# Replacements in a helical minibinder against a Paragonimus SWIM-type protein

The target was a SWIM-type domain-containing protein from Paragonimus, possibly just one domain of it: MTCIVVPRRLTEHLRNKFSSQSSRNTISDELLLLIHDIFGDLSLHALNFFEFGSLVLERSTSGRCLYRLESQSGCLHYCSYHTHYCPCLPRNVNHVANLSESYQIWCEHLLAIMLIKSCGHSNEVAVSDEKLSHSLELMYSCPTEKIHSV

The starting design was a minibinder of 91 residues: GREEIEEHIRRLEEAIEMSKGSLVGVKRFREQWMREYNYYKAREGEPEAREKAQEALEVANFLKARQQNLREKIERLKRKLREAREELRRA

Predicted complex (target, then binder):
């Protein structure tokens, strides 16, 4: 599992470039190069989710939501984007806690979510509160096993 | 077989060219952030200038580390390419 520490100022710069783009439905070649310059090979994995994987926002009737990502191999990940959390991130928060607030740790899943949000692409599904609670349990308790889409 | 070695060589050549292009791009990008750093560094009397200079320097240092990682990747790929070309000659 690969993660990268990136200055927040740099991801803000990237988001500003998306906002100035006249079309929000695609990612320009210029932006693809910028993303790769910032994130390196991580960007290739994230773009694979963007183009070939399943990325869905689950929203419950209570208004809570999680992103569900499915790889081409059927591996599922649940992410809480607004809290910047994915099971891929290091479990030992001491390393993270020593970083200044001007940095963030990114994985391919959180990056894929940032890209889909920036391009205005969002597949949303309504789920029961019970289903969302189960998704939350999976997010916090079992990051290492394959979870097939049901 | 010979065809698998030839395909591996093509992929290595492509990866090297992509990495070289990224290195040029990252170097230019870092230079932009160093210019921003120098701009605010010269204006440290202003309330926000120290913070903006520090943020620009952090980005520039991150990009400097990216350059070094790319150089190391290119060298690893060149070694693999030499090995693959030698294997092809023996086939």
């Amino acid at each position: 599992m690969t993660c990268i520490v990136v200055p927040r100022r740099l991801t803000e710069h990237l988001r500003n470039k998306f906002s100035s783009q006249s079309s929000r439905n695609t990612i320009s070649d210029e932006l693809l190069l910028l993303i790769h310059d910032i994130f390196g090979d991580l960007s290739l994995h994230a773009l694979n989710f963007f183009e070939f994987g399943s990325l869905v926002l689950e929203r419950s009737t209570s208004g809570r939501c999680l992103y569900r990502l499915e790889s081409q191999s059927g591996c599922l990940h649940y992410c809480s984007y607004h809290t910047h959390y994915c099971p891929c991130l290091p479990r030992n928060v001491n390393h993270v806690a020593n970083l200044s607030e001007s940095y963030q740790i990114w994985c391919e899943h959180l990056l894929a979510i940032m890209l889909i949000k920036s391009c205005g692409h969002s597949n949303e599904v309504a789920v029961s509160d019970e289903k969302l609670s189960h998704s939350l349990e999976l997010m916090y308790s079992c990051p290492t096993e394959k979870i097939h889409s049901v | 077989g010979r065809e698998e070695i030839e395909e591996h060589i093509r992929r290595l050549e492509e990866a090297i060219e992509m990495s070289k292009g990224s290195l040029v791009g990252v170097k230019r990008f870092r230079e932009q952030w160093m210019r921003e750093y120098n701009y605010y560094k010269a204006r440290e009397g202003e309330p926000e200038a120290r913070e903006k200079a520090q943020e620009a320097l952090e980005v520039a240092n991150f990009l400097k580390a990216r350059q070094q990682n790319l150089r190391e990747k290119i060298e690893r790929l060149k070694r693999k390419l030499r090995e693959a070309r030698e294997e092809l000659r023996r086939a």

On the target, the site ran across strand residues I4 to P7 and Y103, a helical stretch bearing R9, L10 and H13, and another bearing L33, L34, H36, D37, I38 and D41, with G40 and S102 in loops. The binder faced it with its first and second helices.

All structures and outcomes here were computed, not measured. Each candidate was made from the running best and compared with it.

## The second helix over P7 and L10

The first candidate was F62I. The binder's F62 lay against the target's I4, V6, P7, L10 and I38. Set against the starting design, the variant was predicted to bind far more weakly, and no reliable complex emerged. Isoleucine is hydrophobic too, but smaller and branched near the backbone, so it probably could not cover the patch as the ring had.

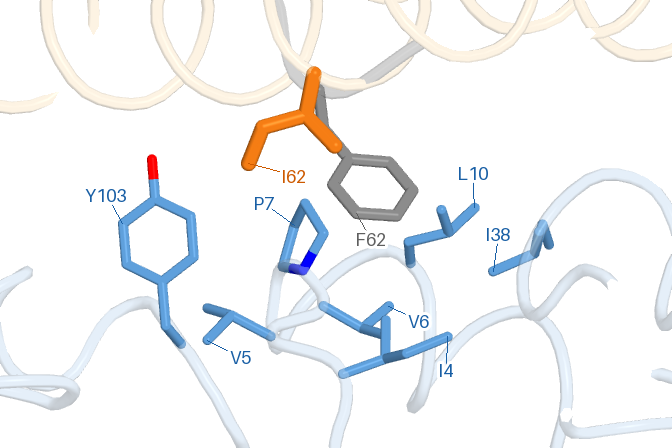
F62I near the target's V6, P7, L10 and I38, with the old side chain gray, the new one orange and target residues blue. Only one of the repeated predictions is pictured each time, with dashes for its possible hydrogen bonds; the text follows the consensus of the predictions, so the two can differ.

Next came V59I+K73H. The binder's V59 rested on the target's P7, R9 and L10, while its K73 formed a salt bridge with the target's D41. The modelled grip was much looser, and the binder could not be placed with confidence. Histidine is shorter than lysine and mostly uncharged, making it a poor salt-bridge partner, but this pair alone could not apportion the blame.

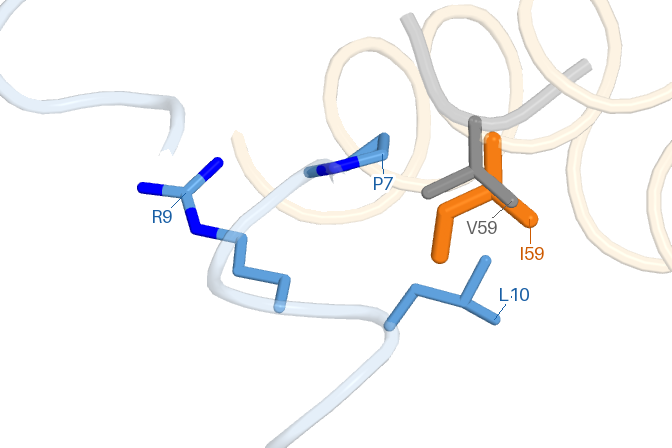
The V59I replacement with the target's P7, R9 and L10.

V59I was then tried alone, in the same spot over the target's P7, R9 and L10. With this replacement, predicted affinity fell. Isoleucine kept the same neighbours, so the contacts did not explain the loss, though its extra carbon may have crowded a snug fit. The drop was smaller than for the pair, suggesting that K73H had done additional harm.

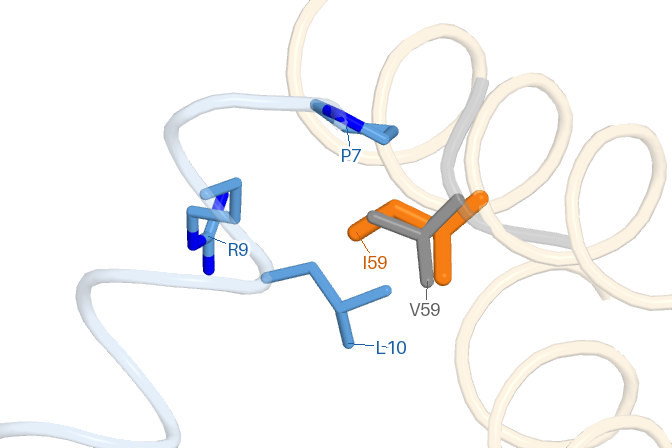
V59I beside the target's P7, R9 and L10.

## Around the target's R9

W33F changed a first-helix tryptophan that leaned on the target's R9, L10 and H13. The model expected binding to fall. Phenylalanine still met R9 and H13 but no longer reached L10, and the binder's F62 lost touch with the target's I4 and V6. The larger indole may have helped to seat both helices.

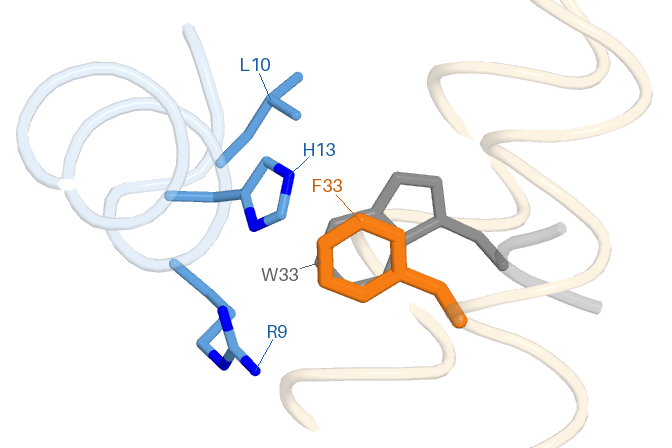
W33F with the target's R9, L10 and H13.

E55L replaced a second-helix glutamate that lay against the target's R9 without forming a salt bridge. Compared with the running best, this candidate was predicted to bind better, and it was carried forward. Leucine also lay against R9. Arginine has a nonpolar stalk as well as a charged tip, and leucine may have suited that stalk while sparing the cost of partly burying an acid.

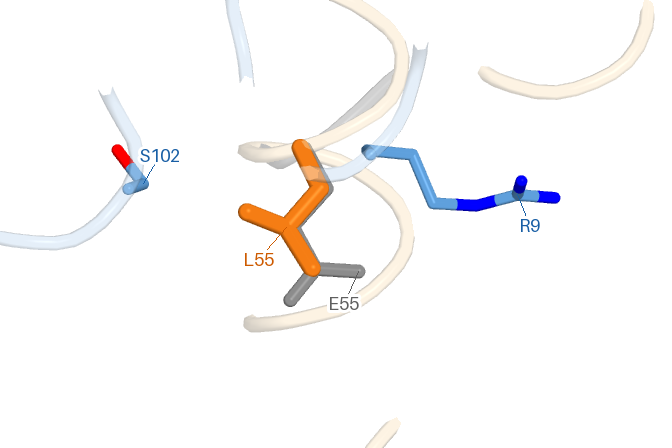
E55L with the target's R9 and S102.

On the new running best, E36S changed the binder glutamate that did form a salt bridge with the target's R9. The computed grip was far looser, with no trustworthy arrangement of the chains. Serine has neither the reach nor the charge to pair with arginine in that way. The two glutamates beside R9 apparently had quite different jobs.

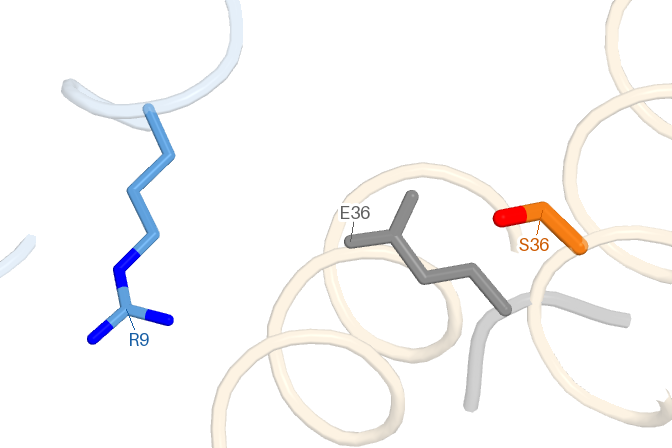
E36S beside the target's R9.

## The aromatic patch and its edge at S102

W33F+F62R altered the binder's tryptophan over the target's R9, L10 and H13, and its phenylalanine over I4, V6, P7, L10 and I38. Predicted affinity fell steeply, and no convincing complex formed. W33F had already been unfavorable alone, and putting arginine's charge on a hydrophobic patch plausibly made matters worse.

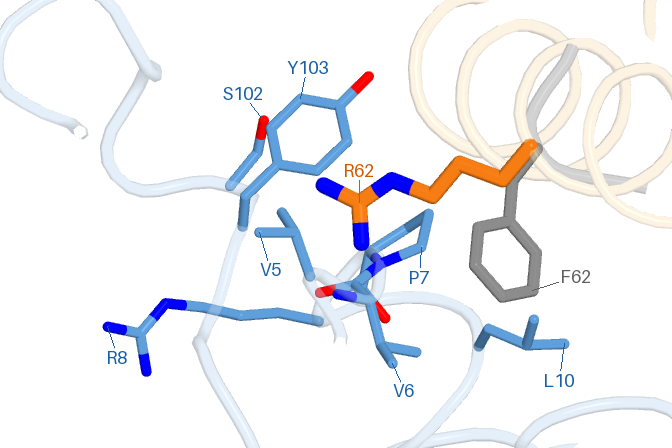
F62R, with the variant laid onto the earlier design's pose, near the target's V6, P7, L10 and Y103.

E58L replaced a binder glutamate that hydrogen-bonded to the target's S102 and rested on Y103. The model expected binding to drop sharply and could not settle on a placement. Leucine's side chain cannot make a hydrogen bond, and this version of the interface may have depended on that one.

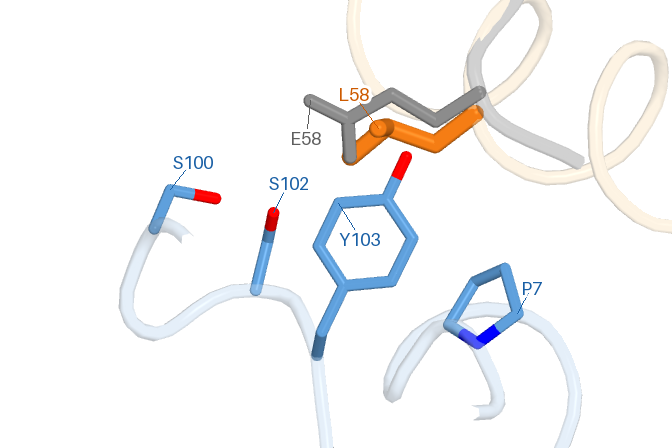
E58L, overlaid on the earlier design's pose, with the target's P7, S100, S102 and Y103.

F29M+F62R changed the binder's F29, which touched the target's L10, H13 and L34, along with F62 on the patch around P7. Against the running best, predicted binding was far inferior, without a dependable structure. Two rigid rings had become flexible chains, one of them charged. That probably disrupted the hydrophobic packing, although neither replacement was tested alone.

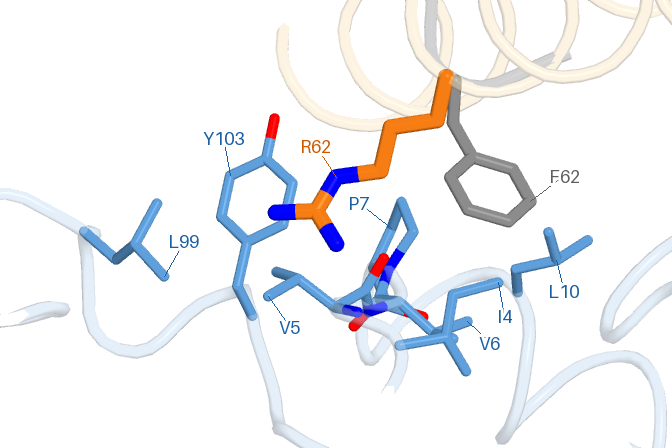
F62R, overlaid on the earlier design's pose, near the target's I4, V6, P7 and L10.

E58D+F62L shortened the binder's acid at the target's S102 and Y103, and swapped the ring over P7, L10 and I38 for leucine. The modelled grip was much looser, and the binder's position was uncertain. Both replacements kept the general chemistry but reduced the reach, so either or both may have left a gap.

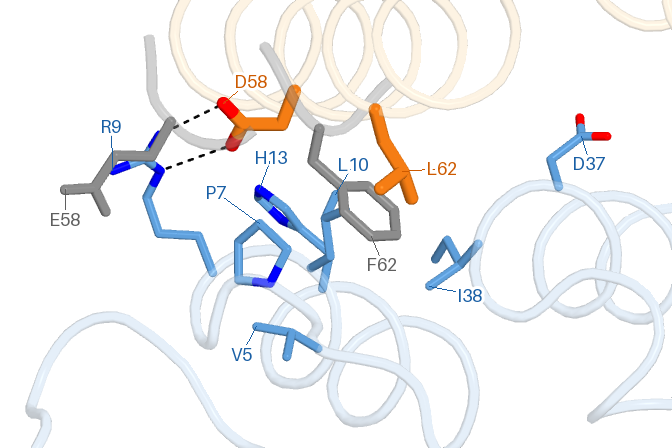
F62L+E58D, with target residues including P7, R9, L10 and I38.

## Beside the target's D37 and I38

S22N changed a first-helix serine that only grazed the target's H36 and D37. Predicted affinity fell a long way, and no credible complex was obtained. So faint a contact did not explain this, although asparagine may have been too bulky there or disturbed the local backbone.

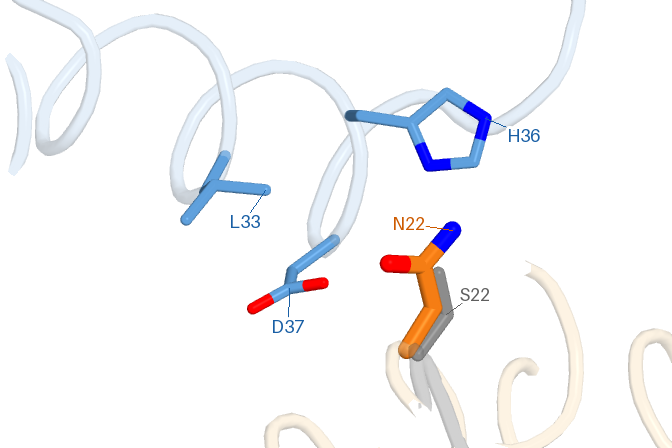
S22N, overlaid on the earlier design's pose, with the target's L33, H36 and D37.

L55Q+L63F replaced the binder's leucine against the target's R9 and another leucine that had no steady contact with the target. The model expected binding to rise, and this candidate became the running best.

Q55 stayed against R9, while F63 reached the target's L10 and I38. The first helix's contacts shifted too: F29 gained the target's D37 and left L10 and H13, and W33 left L10. The new ring seemed to have taken over the packing on L10, which could account for the gain, but the contribution of Q55 was not separated from it.

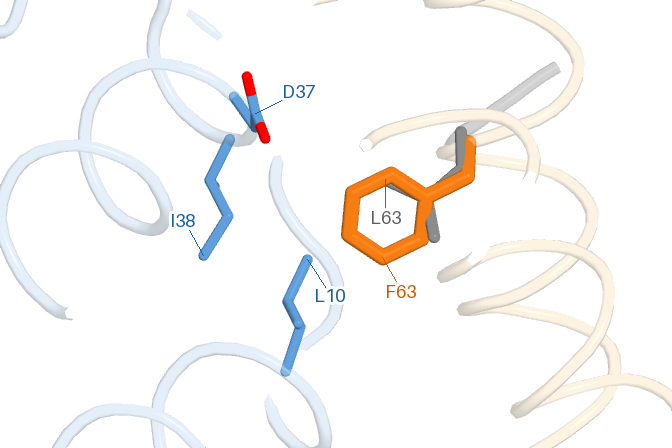
L63F with the target's L10, D37 and I38.

## The second helix from the strands to R9

E58D+F62L was tried again, now with Q55 and F63 present. The binder's E58 still met the target's S102 and Y103, and F62 still covered the patch around P7. Predicted binding was far inferior to the running best, again without a reliable complex. The neighbouring ring at 63 apparently could not make up for the two smaller side chains.

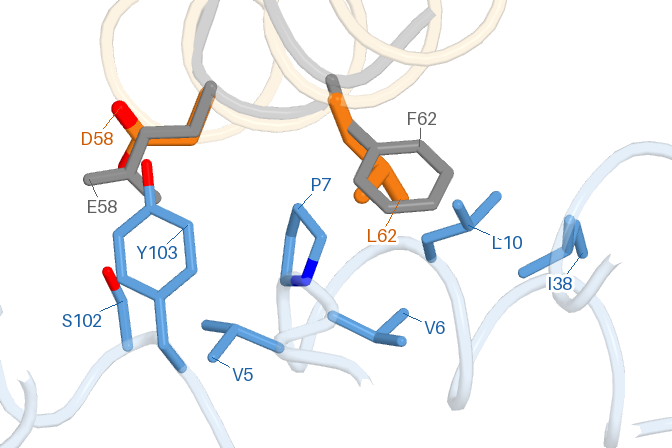
F62L+E58D, overlaid on the earlier design's pose, near the target's P7, L10, S102 and Y103.

Q55D put an acid in place of the binder's glutamine against the target's R9. The computed grip was looser. Aspartate touched R9 but, like the original glutamate, made no salt bridge. Both acids had now compared poorly with a neutral residue, perhaps because the binder's E36 already paired with R9 and another negative charge added little but a desolvation cost.

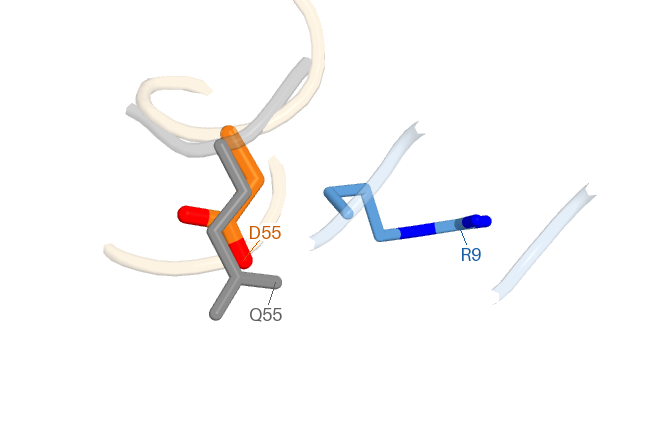
Q55D beside the target's R9.

## The first helix at L33 and D37

G25R added a long side chain where the binder's glycine merely brushed the target's D37. Predicted affinity rose, and the replacement was kept. R25 formed a salt bridge with D37 and lay against the target's L33. The binder's S22 also gained a hydrogen bond to D37, and its E58 came into contact with the target's P7. Arginine probably suited this spot because it offered both a charge for the acid and a nonpolar stalk for the leucine.

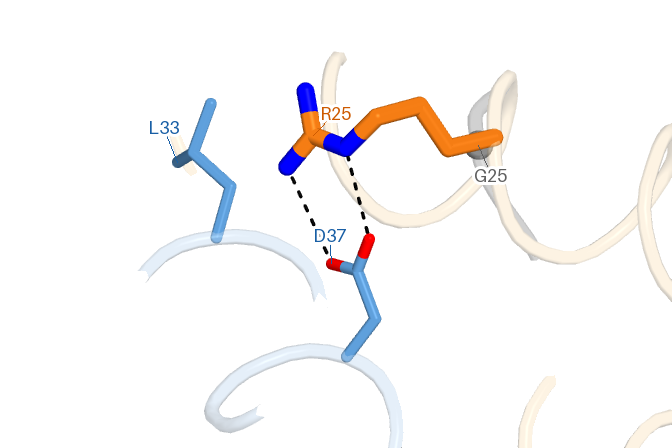
G25R with the target's L33 and D37.

## The surface around P7 and Y103

E58M replaced the binder glutamate that now touched the target's P7 and Y103 and hydrogen-bonded to S102. The model expected binding to hold about level, so the running best was unchanged. Methionine lay against S102 and Y103, giving up the hydrogen bond and the P7 contact. Nonpolar packing may have offset those losses.

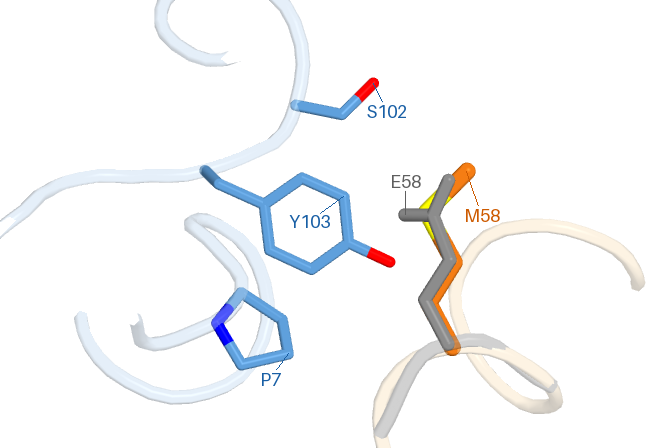
E58M with the target's P7, S102 and Y103.

E58L was then revisited, removing the same glutamate from the target's P7, S102 and Y103. Its predicted binding was about the same as that of the running best, and E58 stayed. Leucine rested on P7 and Y103 without the hydrogen bond. Yet this same replacement had been very costly earlier. The binder had since acquired Q55, F63 and R25, and the better-supported interface may no longer have needed the bond to S102.

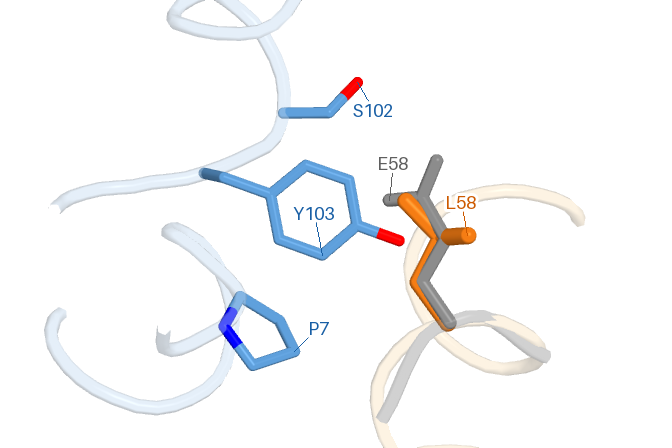
E58L with the target's P7, S102 and Y103.

V59Y put a large ring in place of the binder's valine over the target's P7, R9 and L10. The modelled grip was far looser. Tyrosine kept those neighbours, but the binder's W33 lost the target's R9 and H13, and E36 lost its salt bridge to R9. New contacts from the binder's M18 to the target's H36, and from R66 to the backbone of I38, did not compensate. As with isoleucine, extra bulk seemed to be the trouble, here enough to pry the first helix away from R9.

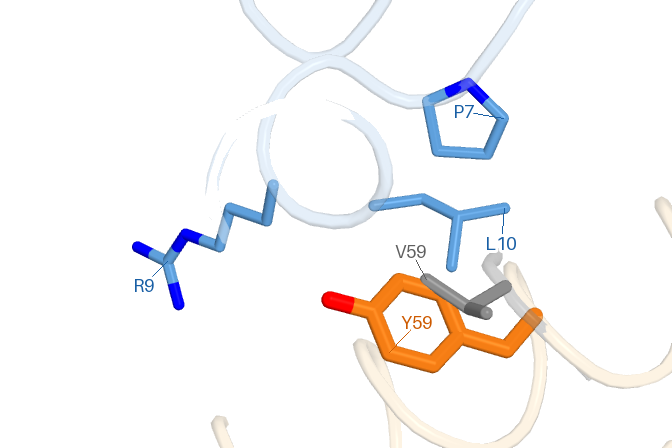
V59Y with the target's P7, R9 and L10.

## What this target wants from a binder

The best design overall carried G25R+E55Q+L63F relative to the start. It had a confidently modelled interface and was predicted to bind far better than the starting design.

Its sequence was: GREEIEEHIRRLEEAIEMSKGSLVRVKRFREQWMREYNYYKAREGEPEAREKAQQALEVANFFKARQQNLREKIERLKRKLREAREELRRA

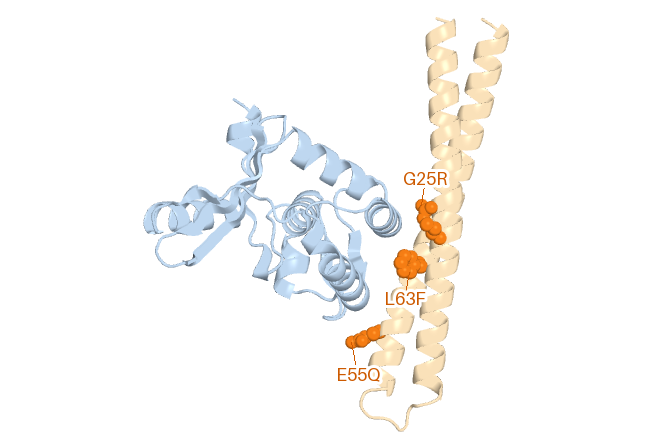
The whole final complex, with the target pale blue, the binder pale orange and side chains that differ from the start as orange spheres.

The predictions favored aromatic cover for the target's hydrophobic surface. The binder's F62 spanned I4, V6, P7, L10 and I38, and every candidate that replaced it fared far worse, though only isoleucine was tested alone. F63 joined it on L10 and I38 in the best design, and tryptophan was preferred to phenylalanine at binder position 33, over the target's R9 and H13. Position 59 was best left as a small valine.

Charges were favored where they made salt bridges: the binder's E36 with the target's R9, R25 with D37 and, on less direct evidence, K73 with D41. The target's D37 also took hydrogen bonds from the binder's S22 and, through its backbone, R66. Binder position 55 did better with a neutral side chain, while position 58 accepted methionine or leucine in the final design, although leucine had been costly in an earlier one.

The predictions argued against shrinking the rings at binder positions 33 and 62, adding bulk at 59, putting an acid at 55, trading E36 for serine, or exchanging S22 for asparagine.